Side-chain swaps in a nanobody against a Paenibacillus WYL domain protein

The target was a WYL domain-containing protein from Paenibacillus, possibly just one domain of it: MLNFSSYIGRVVMIIYMDRTGRLSQRHIEVRSVTDTTVSAFCLAQRAPRVFLRDGILSALPAKQASVSGAVNSKKD

The starting nanobody, numbered sequentially along the chain: QVQLVESGGGSVQAGGSLRLSCAASGQTSGINTMGWFRQAPGKEREGVAALRIRSGSTYYADSVKGRFTVSLDNAKNTVYLQMNSLKPEDTALYYCAAIVYPYDSSGVLHLKIYWGQGTQVTVSA

Backbone model:
């Protein structure tokens, strides 16, 4: 898993699964990190969000990522 | 490329148990996370459980917590789903998924999700 503490102020792409099992792809600007959460700005929603680390299935730096076979999820 | 082969599906009565297996083959060195999804007729595919390969940390949907356990055999690149206390609501086609980073020396990483063909689980009342 990407070290989110090293990416504070940077944009990462995450594959996120919420508590109800819904999968999404998101671009987030990392603000702060705890043992259980990532606080970030969600670029598509233009709003701050808190993500549970347990739900982050994968993460990549946004400028180095492209996605093929991505799930059909909400727009970011 | 990664190939995923699921097995272990079947029919059981409510309260029963099943163990699903998913073997990954091909270019498995880039697999970051493996997991299980399910789709019942007339419903959207939903995540059930996942395991991050390097850390061993797990995810469970609220609907299966305490009943399902995901685990990994690193030597065989095989993930398992132990399903206990099964309910009719667990009836679905269960899919294995792998999230991979293809290796690329050009500085561009391609995030891919590979899906298995699915294995049917049927839980009768």
């Amino acid at each position: 898993m990407l070290n989110f503490s090293s990416y504070i102020g940077r944009v990462v792409m995450i594959i996120y699964m919420d508590r109800t099992g819904r999968l999404s792809q998101r671009h987030i600007e990392v603000r702060s990190v705890t043992d259980t959460t990532v606080s970030a700005f969600c670029l598509a929603q233009r709003a701050p969000r808190v993500f549970l680390r347990d739900g982050i299935l994968s993460a990549l730096p946004a400028k180095q990522a492209s996605v093929s076979g991505a799930v059909n999820s909400k727009k970011d | 490329q990664v190939q995923l082969v699921e097995s272990g599906g079947g029919s059981v009565q409510a309260g029963g148990s099943l163990r699903l297996s998913c073997a990954a083959s091909g270019q498995t060195s880039g697999i970051n996370t493996m997991g299980w999804f399910r789709q019942a007729p007339g419903k959207e595919r939903e995540g059930v459980a996942a395991l991050r390969i390097r850390s061993g940390s797990t995810y469970y949907a609220d609907s299966v917590k305490g009943r399902f356990t995901v685990s990994l055999d690193n030597a065989k690149n095989t993930v398992y789903l132990q399903m206990n206390s099964l309910k009719p609501e667990d009836t679905a086609l269960y899919y294995c998924a792998a999230i991979v980073y293809p290796y690329d020396s050009s500085g561009v990483l391609h995030l891919k999700i590979y899906w298995g063909q699915g294995t049917q689980v049927t839980v009768s009342a």

All structures and binding outcomes here were computational predictions for each variant, not experimental measurements.

The first design carried T33I+G107S, and the model said the pair left the interface about as strong as at the start. In CDR1, T33 had rested against the target's strand residue L57 and hydrogen bonded to its backbone. Isoleucine kept the nonpolar contact but had no hydroxyl for the bond, while S107 in CDR3 only grazed the target. The bond looked dispensable, and the starting sequence stayed.

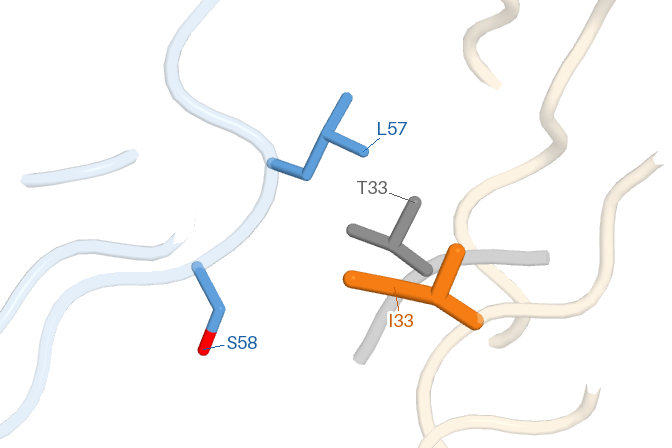
T33I beside the target's L57 and S58, with the old side chain gray, the new one orange and target residues blue. In every panel, a dashed line is a polar contact in that particular model; the text goes by what most predictions agree on, which may be fewer bonds.

The binder bearing I113K was predicted to stick worse than the starting design. I113, in CDR3, had only brushed the target's V71, and with lysine the model could not place the binder reliably. So faint a contact did not explain the result, and the swap was dropped.

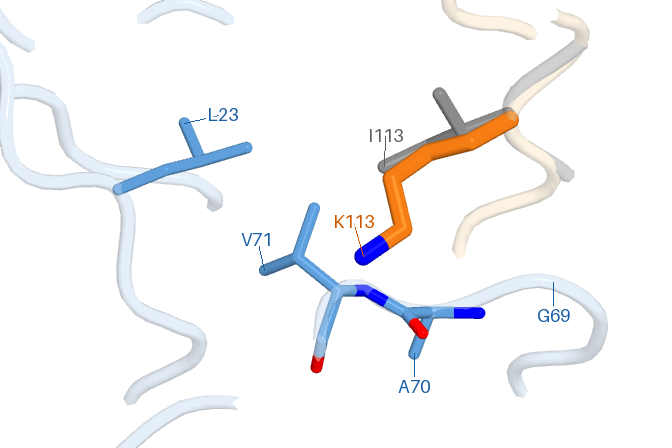
I113K laid onto the earlier pose, with the target's L23, G69, A70 and V71.

Honestly, the T33R mutant looked like a step backward in the prediction. Threonine's contacts with the target's L57 gave way to an uncertain pose. A long, charged arginine was probably hard to fit against a leucine and its backbone, so T33 stayed.

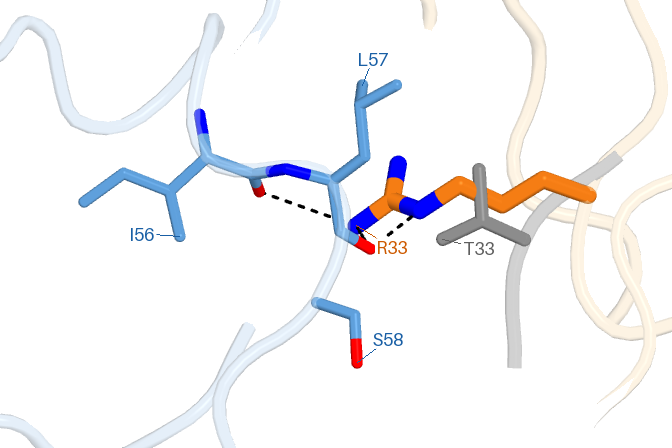
T33R with the target's I56, L57 and S58.

According to the model, Y59I left the interface about as good as before. The CDR2 tyrosine had lain across the target's M17, D18 and G55, hydrogen bonding to the D18 backbone. Isoleucine settled for the target's D54 and G55, and the binder's framework F37 lost touch with the target's M17. The aromatic ring seemed unnecessary, but with no gain the swap was not kept.

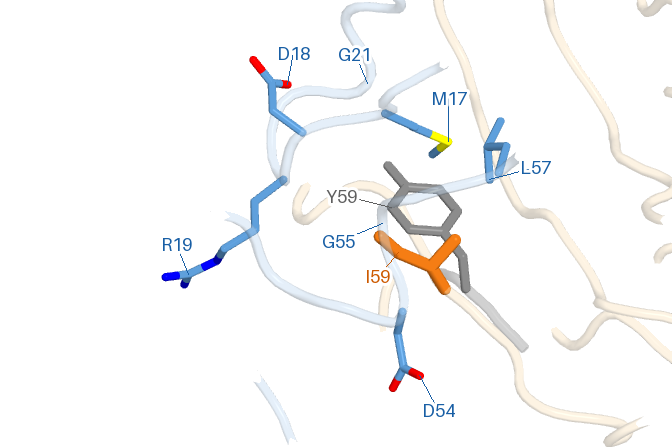
Y59I among target residues including M17, D18, D54 and G55.

With Y101D, the binder was expected to stick about as well as the starting design. Y101 in CDR3 had hydrogen bonded to the target's S58 and A59 backbone and leaned on its L60. The short aspartate merely skimmed that leucine. Losing so much at no clear cost suggested that this tyrosine mattered less than it appeared to, though it stayed in place.

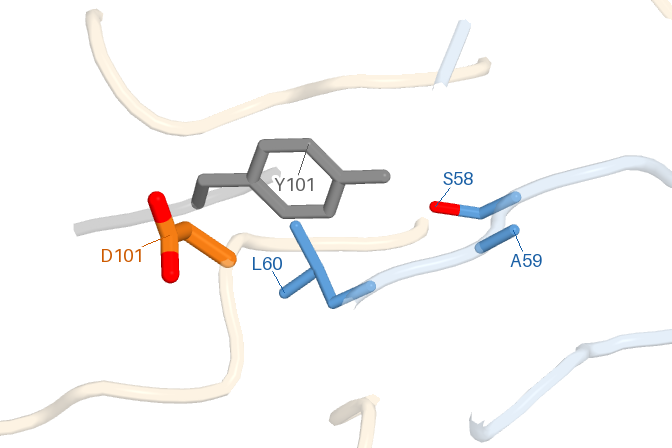
Y101D with the target's S58, A59 and L60.

The Y59V+L109R mutant looked like a wash in the model. Valine touched the target's M17 and D54 but lacked the tyrosine's hydrogen bond. In CDR3, L109 had sat against the target's L60 and made a backbone bond with its Q64, whereas arginine hardly reached the leucine. Both positions seemed forgiving, and neither swap was carried forward.

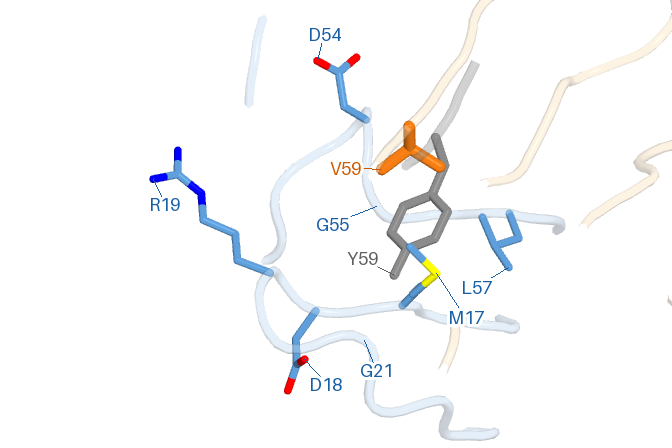
Y59V with target residues including M17, D18, D54 and G55.

The model said T33Q weakened the interface. As with arginine, no dependable pose emerged to replace threonine's hold on the target's L57. Glutamine is neutral, so charge could not be the whole problem. Since isoleucine had been tolerated, this spot probably disliked long polar side chains. The starting design remained the best so far.

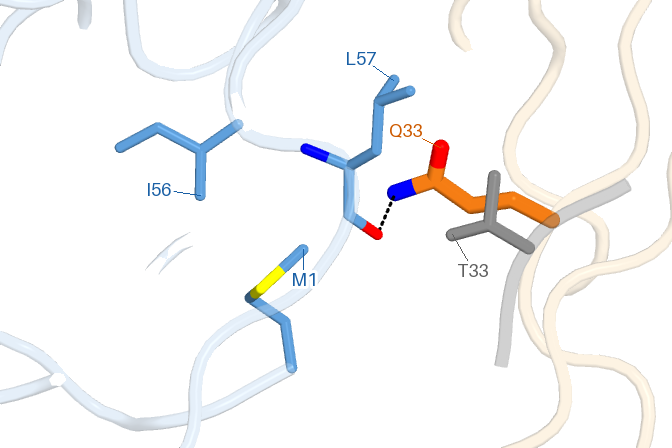
T33Q with the target's M1, I56 and L57.

The binder bearing R52K+Y59Q, both in CDR2, was predicted to stick better. R52 had touched the target's M1 and hydrogen bonded to its I56 backbone. Lysine kept those contacts, lay against the target's D54 and added bonds to the R53 and D54 backbone. Its compact ammonium group plausibly suited the carbonyls around that short helix. Q59 hydrogen bonded to the target's M17 backbone in place of D18, and lay along M17, D54 and G55. Neither swap could be credited alone, and together they became the best design so far.

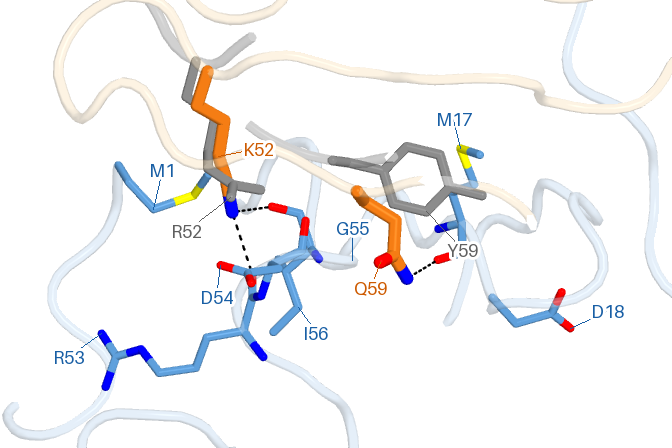
R52K and Y59Q with target residues including M1, M17, R53, D54 and I56.

The S57L mutant came out as a predicted step backward from that design. The binder's S57, in CDR2, had been just within reach of the target's D54. Leucine found no lasting contact, and the binder's K52 stopped resting against that aspartate. A greasy side chain may have disturbed this polar corner, so serine stayed.

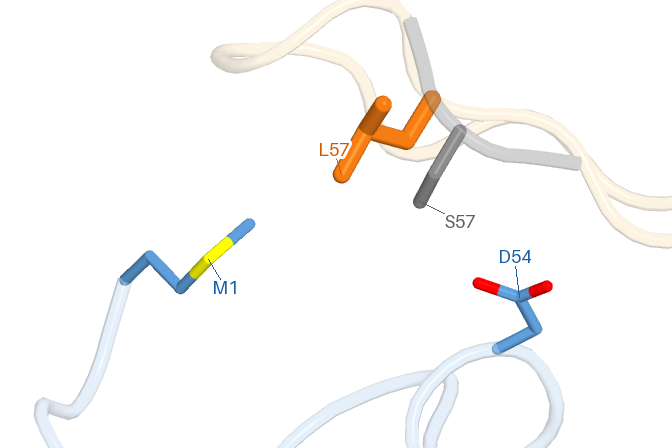
The binder's S57L with the target's M1 and D54.

The model had I113T weakening the interface. In the best design so far, I113 made a backbone-to-backbone hydrogen bond with S68 near the target's C terminus, and threonine held no consistent contact. Since lysine had also fared worse, a hydrophobic side chain might have helped position this part of CDR3. Isoleucine was retained.

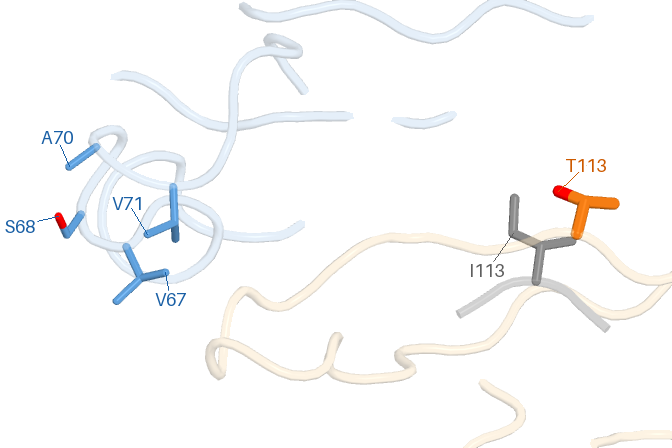
I113T with the target's V67, S68, A70 and V71.

Given N32L+S57Y, the binder was expected to stick worse than the best design so far. N32 in CDR1 had hydrogen bonded to the target's S58, which a leucine side chain cannot do. The binder's Y57, like the serine before it, only grazed the target's D54. Either the lost bond or the extra bulk could have been responsible, and both swaps were dropped.

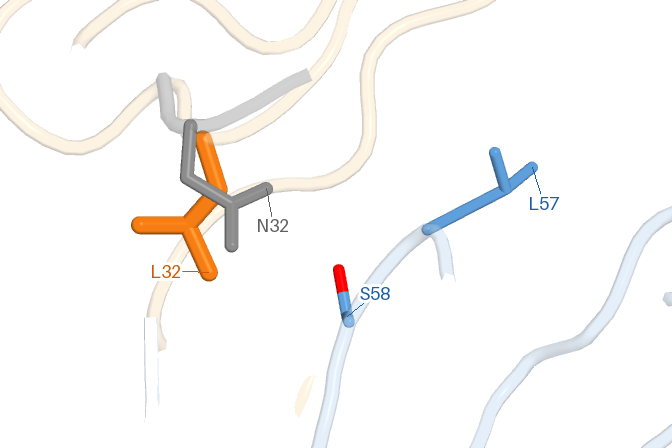
N32L with the target's L57 and S58.

Honestly, the N32S+T33A mutant looked like an improvement in the prediction. Serine preserved the hydrogen bond to the target's S58, and alanine still touched its L57 while giving up threonine's backbone bond. The pose shifted, bringing the binder's K52, I99 and L111 against the target's L57, I15 and M13, respectively. A slimmer CDR1 may have let the binder settle more snugly onto these hydrophobic strand residues. The pair joined R52K+Y59Q in the best design so far.

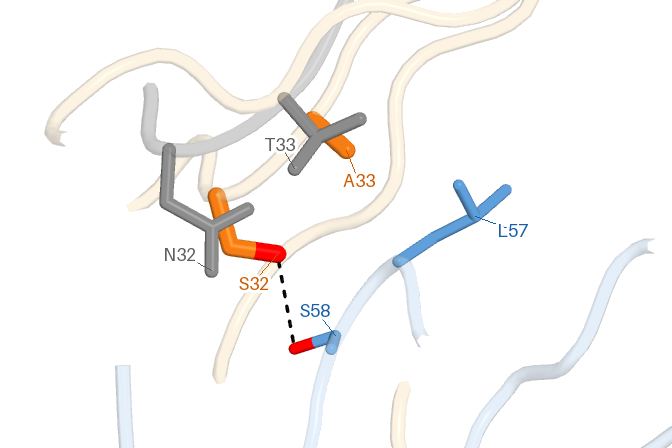
N32S and T33A with the target's L57 and S58.

The model said A33I+K52E weakened the interface severely. A33 and K52 had both touched the target's L57, with the lysine also bonding to its R53 and I56 backbone, but the variant had no trustworthy pose. Glutamate cannot donate side-chain hydrogen bonds to carbonyls and would bring negative charge near the target's D54. That made it the likelier culprit, although isoleucine might also have crowded the shifted pose. Neither was kept.

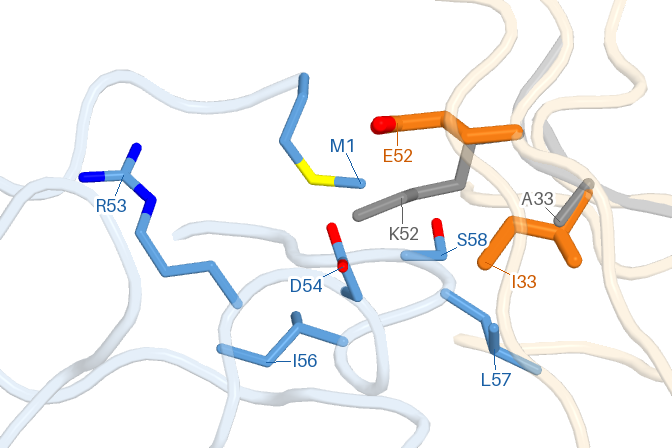
A33I and K52E laid onto the earlier pose, with target residues including R53, D54, I56 and L57.

The binder bearing K52Y+P102M was predicted to stick far worse. Tyrosine still reached the target's M1 and L57 and bonded to the D54 and I56 backbone, but lost lysine's bond to R53 and carried no charge. In CDR3, methionine gave up P102's contact with the target's L60. The result fit a preference for a positive residue at 52, without separating the swaps, and both were discarded.

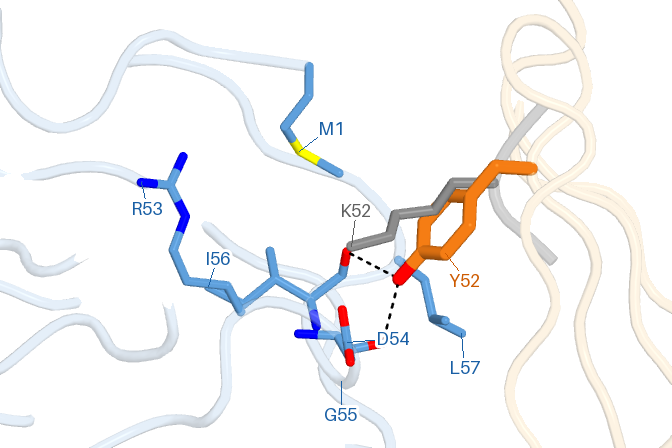
K52Y with target residues including M1, R53, D54, I56 and L57.

The A50W mutant looked like a big step backward in the model. A50 in CDR2 had nestled against the target's L57, and tryptophan touched both L57 and M17. The added contact did not explain the drop. Most likely the large ring was too much for a space that suited a methyl group, so alanine stayed.

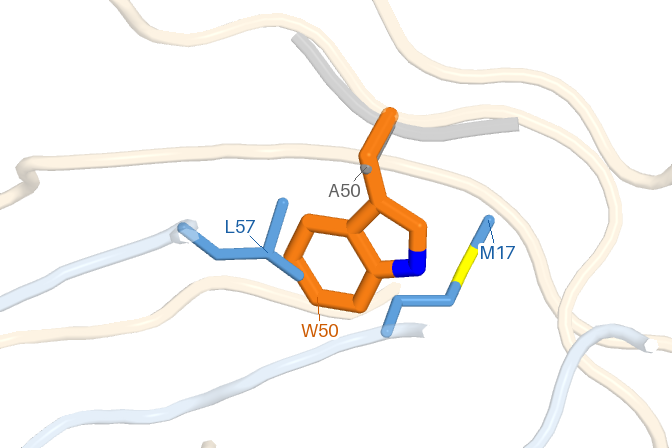
A50W with the target's M17 and L57.

By the model's account, S32D+L109F left the interface much as it was. Aspartate kept the hydrogen bond to the target's S58 and also pressed against it. Phenylalanine made fuller contact with the target's L60, which L109 had only been brushing in this pose. Position 32 seemed to accept various small polar residues, and the best design so far stood.

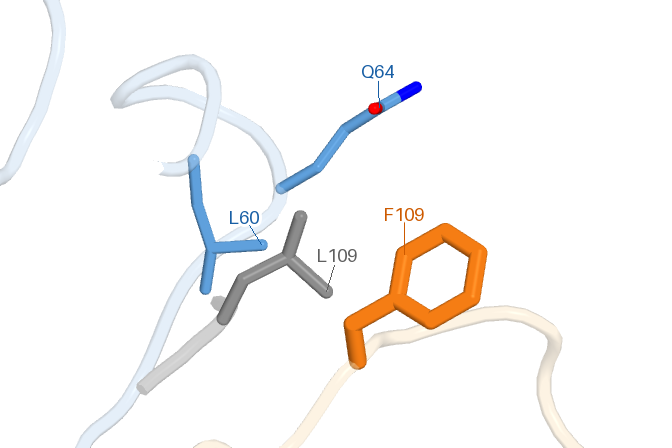
L109F with the target's L60 and Q64, the old binder laid onto the new pose.

With Q59Y+H110G, the binder was expected to stick worse. The restored tyrosine touched more of the target than glutamine had, adding M17 and D18 and a bond to the R19 backbone, though the binder's K52 lost the target's M1. At 110 in CDR3, histidine and glycine both made only glancing contact. Glycine might have loosened the loop, but the contacts did not settle the cause. Both swaps were left out.

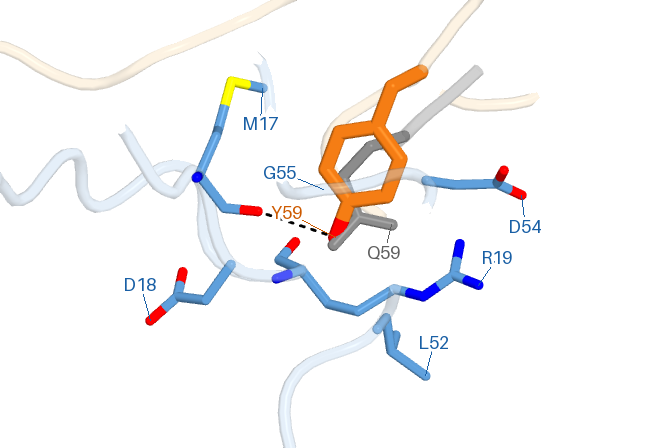
Q59Y with target residues including M17, D18, R19, D54 and G55.

The P102V mutant looked like a predicted improvement. Proline had rested on the target's L60, while valine had no persistent target contact. Elsewhere, the binder's Y101 gained a hydrogen bond to the target's S58, Q59 regained its M17, and L111 traded its I15 for A59. The benefit was probably indirect, with CDR3 freer to adjust without the proline ring. Methionine had also removed that ring, but its effect could not be separated from K52Y. P102V was kept.

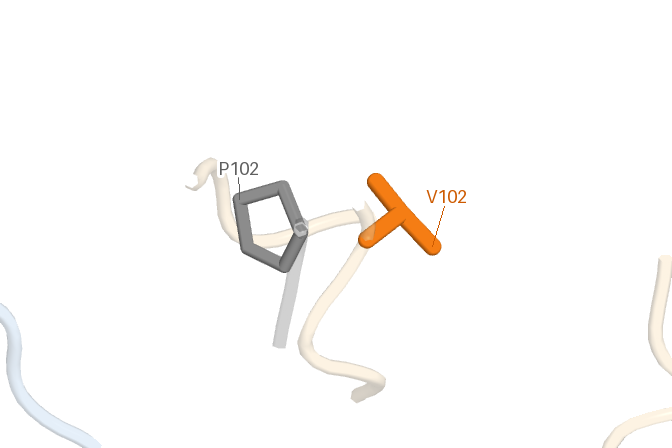
P102V with the old binder laid onto the new pose and no target residue close enough to be drawn.

The best design overall carried N32S+T33A+R52K+Y59Q+P102V. Its predicted binding was far better than at the start, and the model was confident in its interface: QVQLVESGGGSVQAGGSLRLSCAASGQTSGISAMGWFRQAPGKEREGVAALKIRSGSTQYADSVKGRFTVSLDNAKNTVYLQMNSLKPEDTALYYCAAIVYVYDSSGVLHLKIYWGQGTQVTVSA

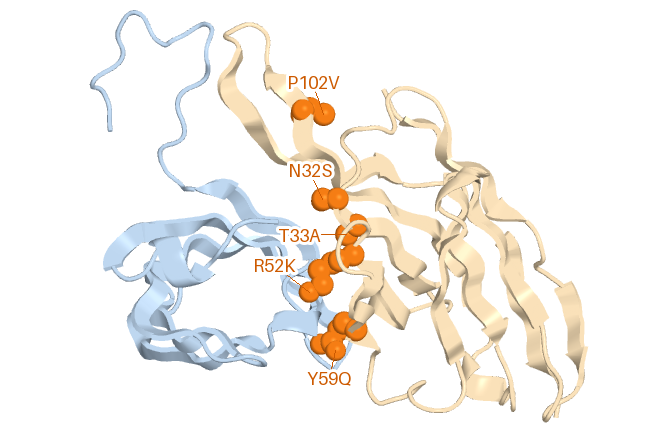
The whole final complex, with the target pale blue, the binder pale orange and the side chains that differ from the start as orange spheres.

For this target, the predictions favored compact side chains around its L57 and S58. On the binder, that meant alanine at 33 and 50 and a small hydrogen-bonding residue at 32. They also favored lysine at 52, reaching the backbone of the target's R53 and I56, paired with glutamine at the more tolerant position 59. In CDR3, the binder's I99, Y101, L109 and L111 covered the target's hydrophobic M13, I15, L57 and L60, although 101 and 109 accepted substitutions. Valine was preferred to proline at 102, and isoleucine was best left at 113. The framework residues F37, G47 and D62, never varied, met the target's L23, G21 and R19.

The things to avoid, by these predictions, were long polar side chains at 33, a big ring at 50, bulk at the binder's 57 and polar replacements at 113. Paired swaps also argued, less firmly, against leucine at 32 and against giving up the positive charge at 52. Throughout, how well a side chain fitted seemed to matter more than how much of the target it touched.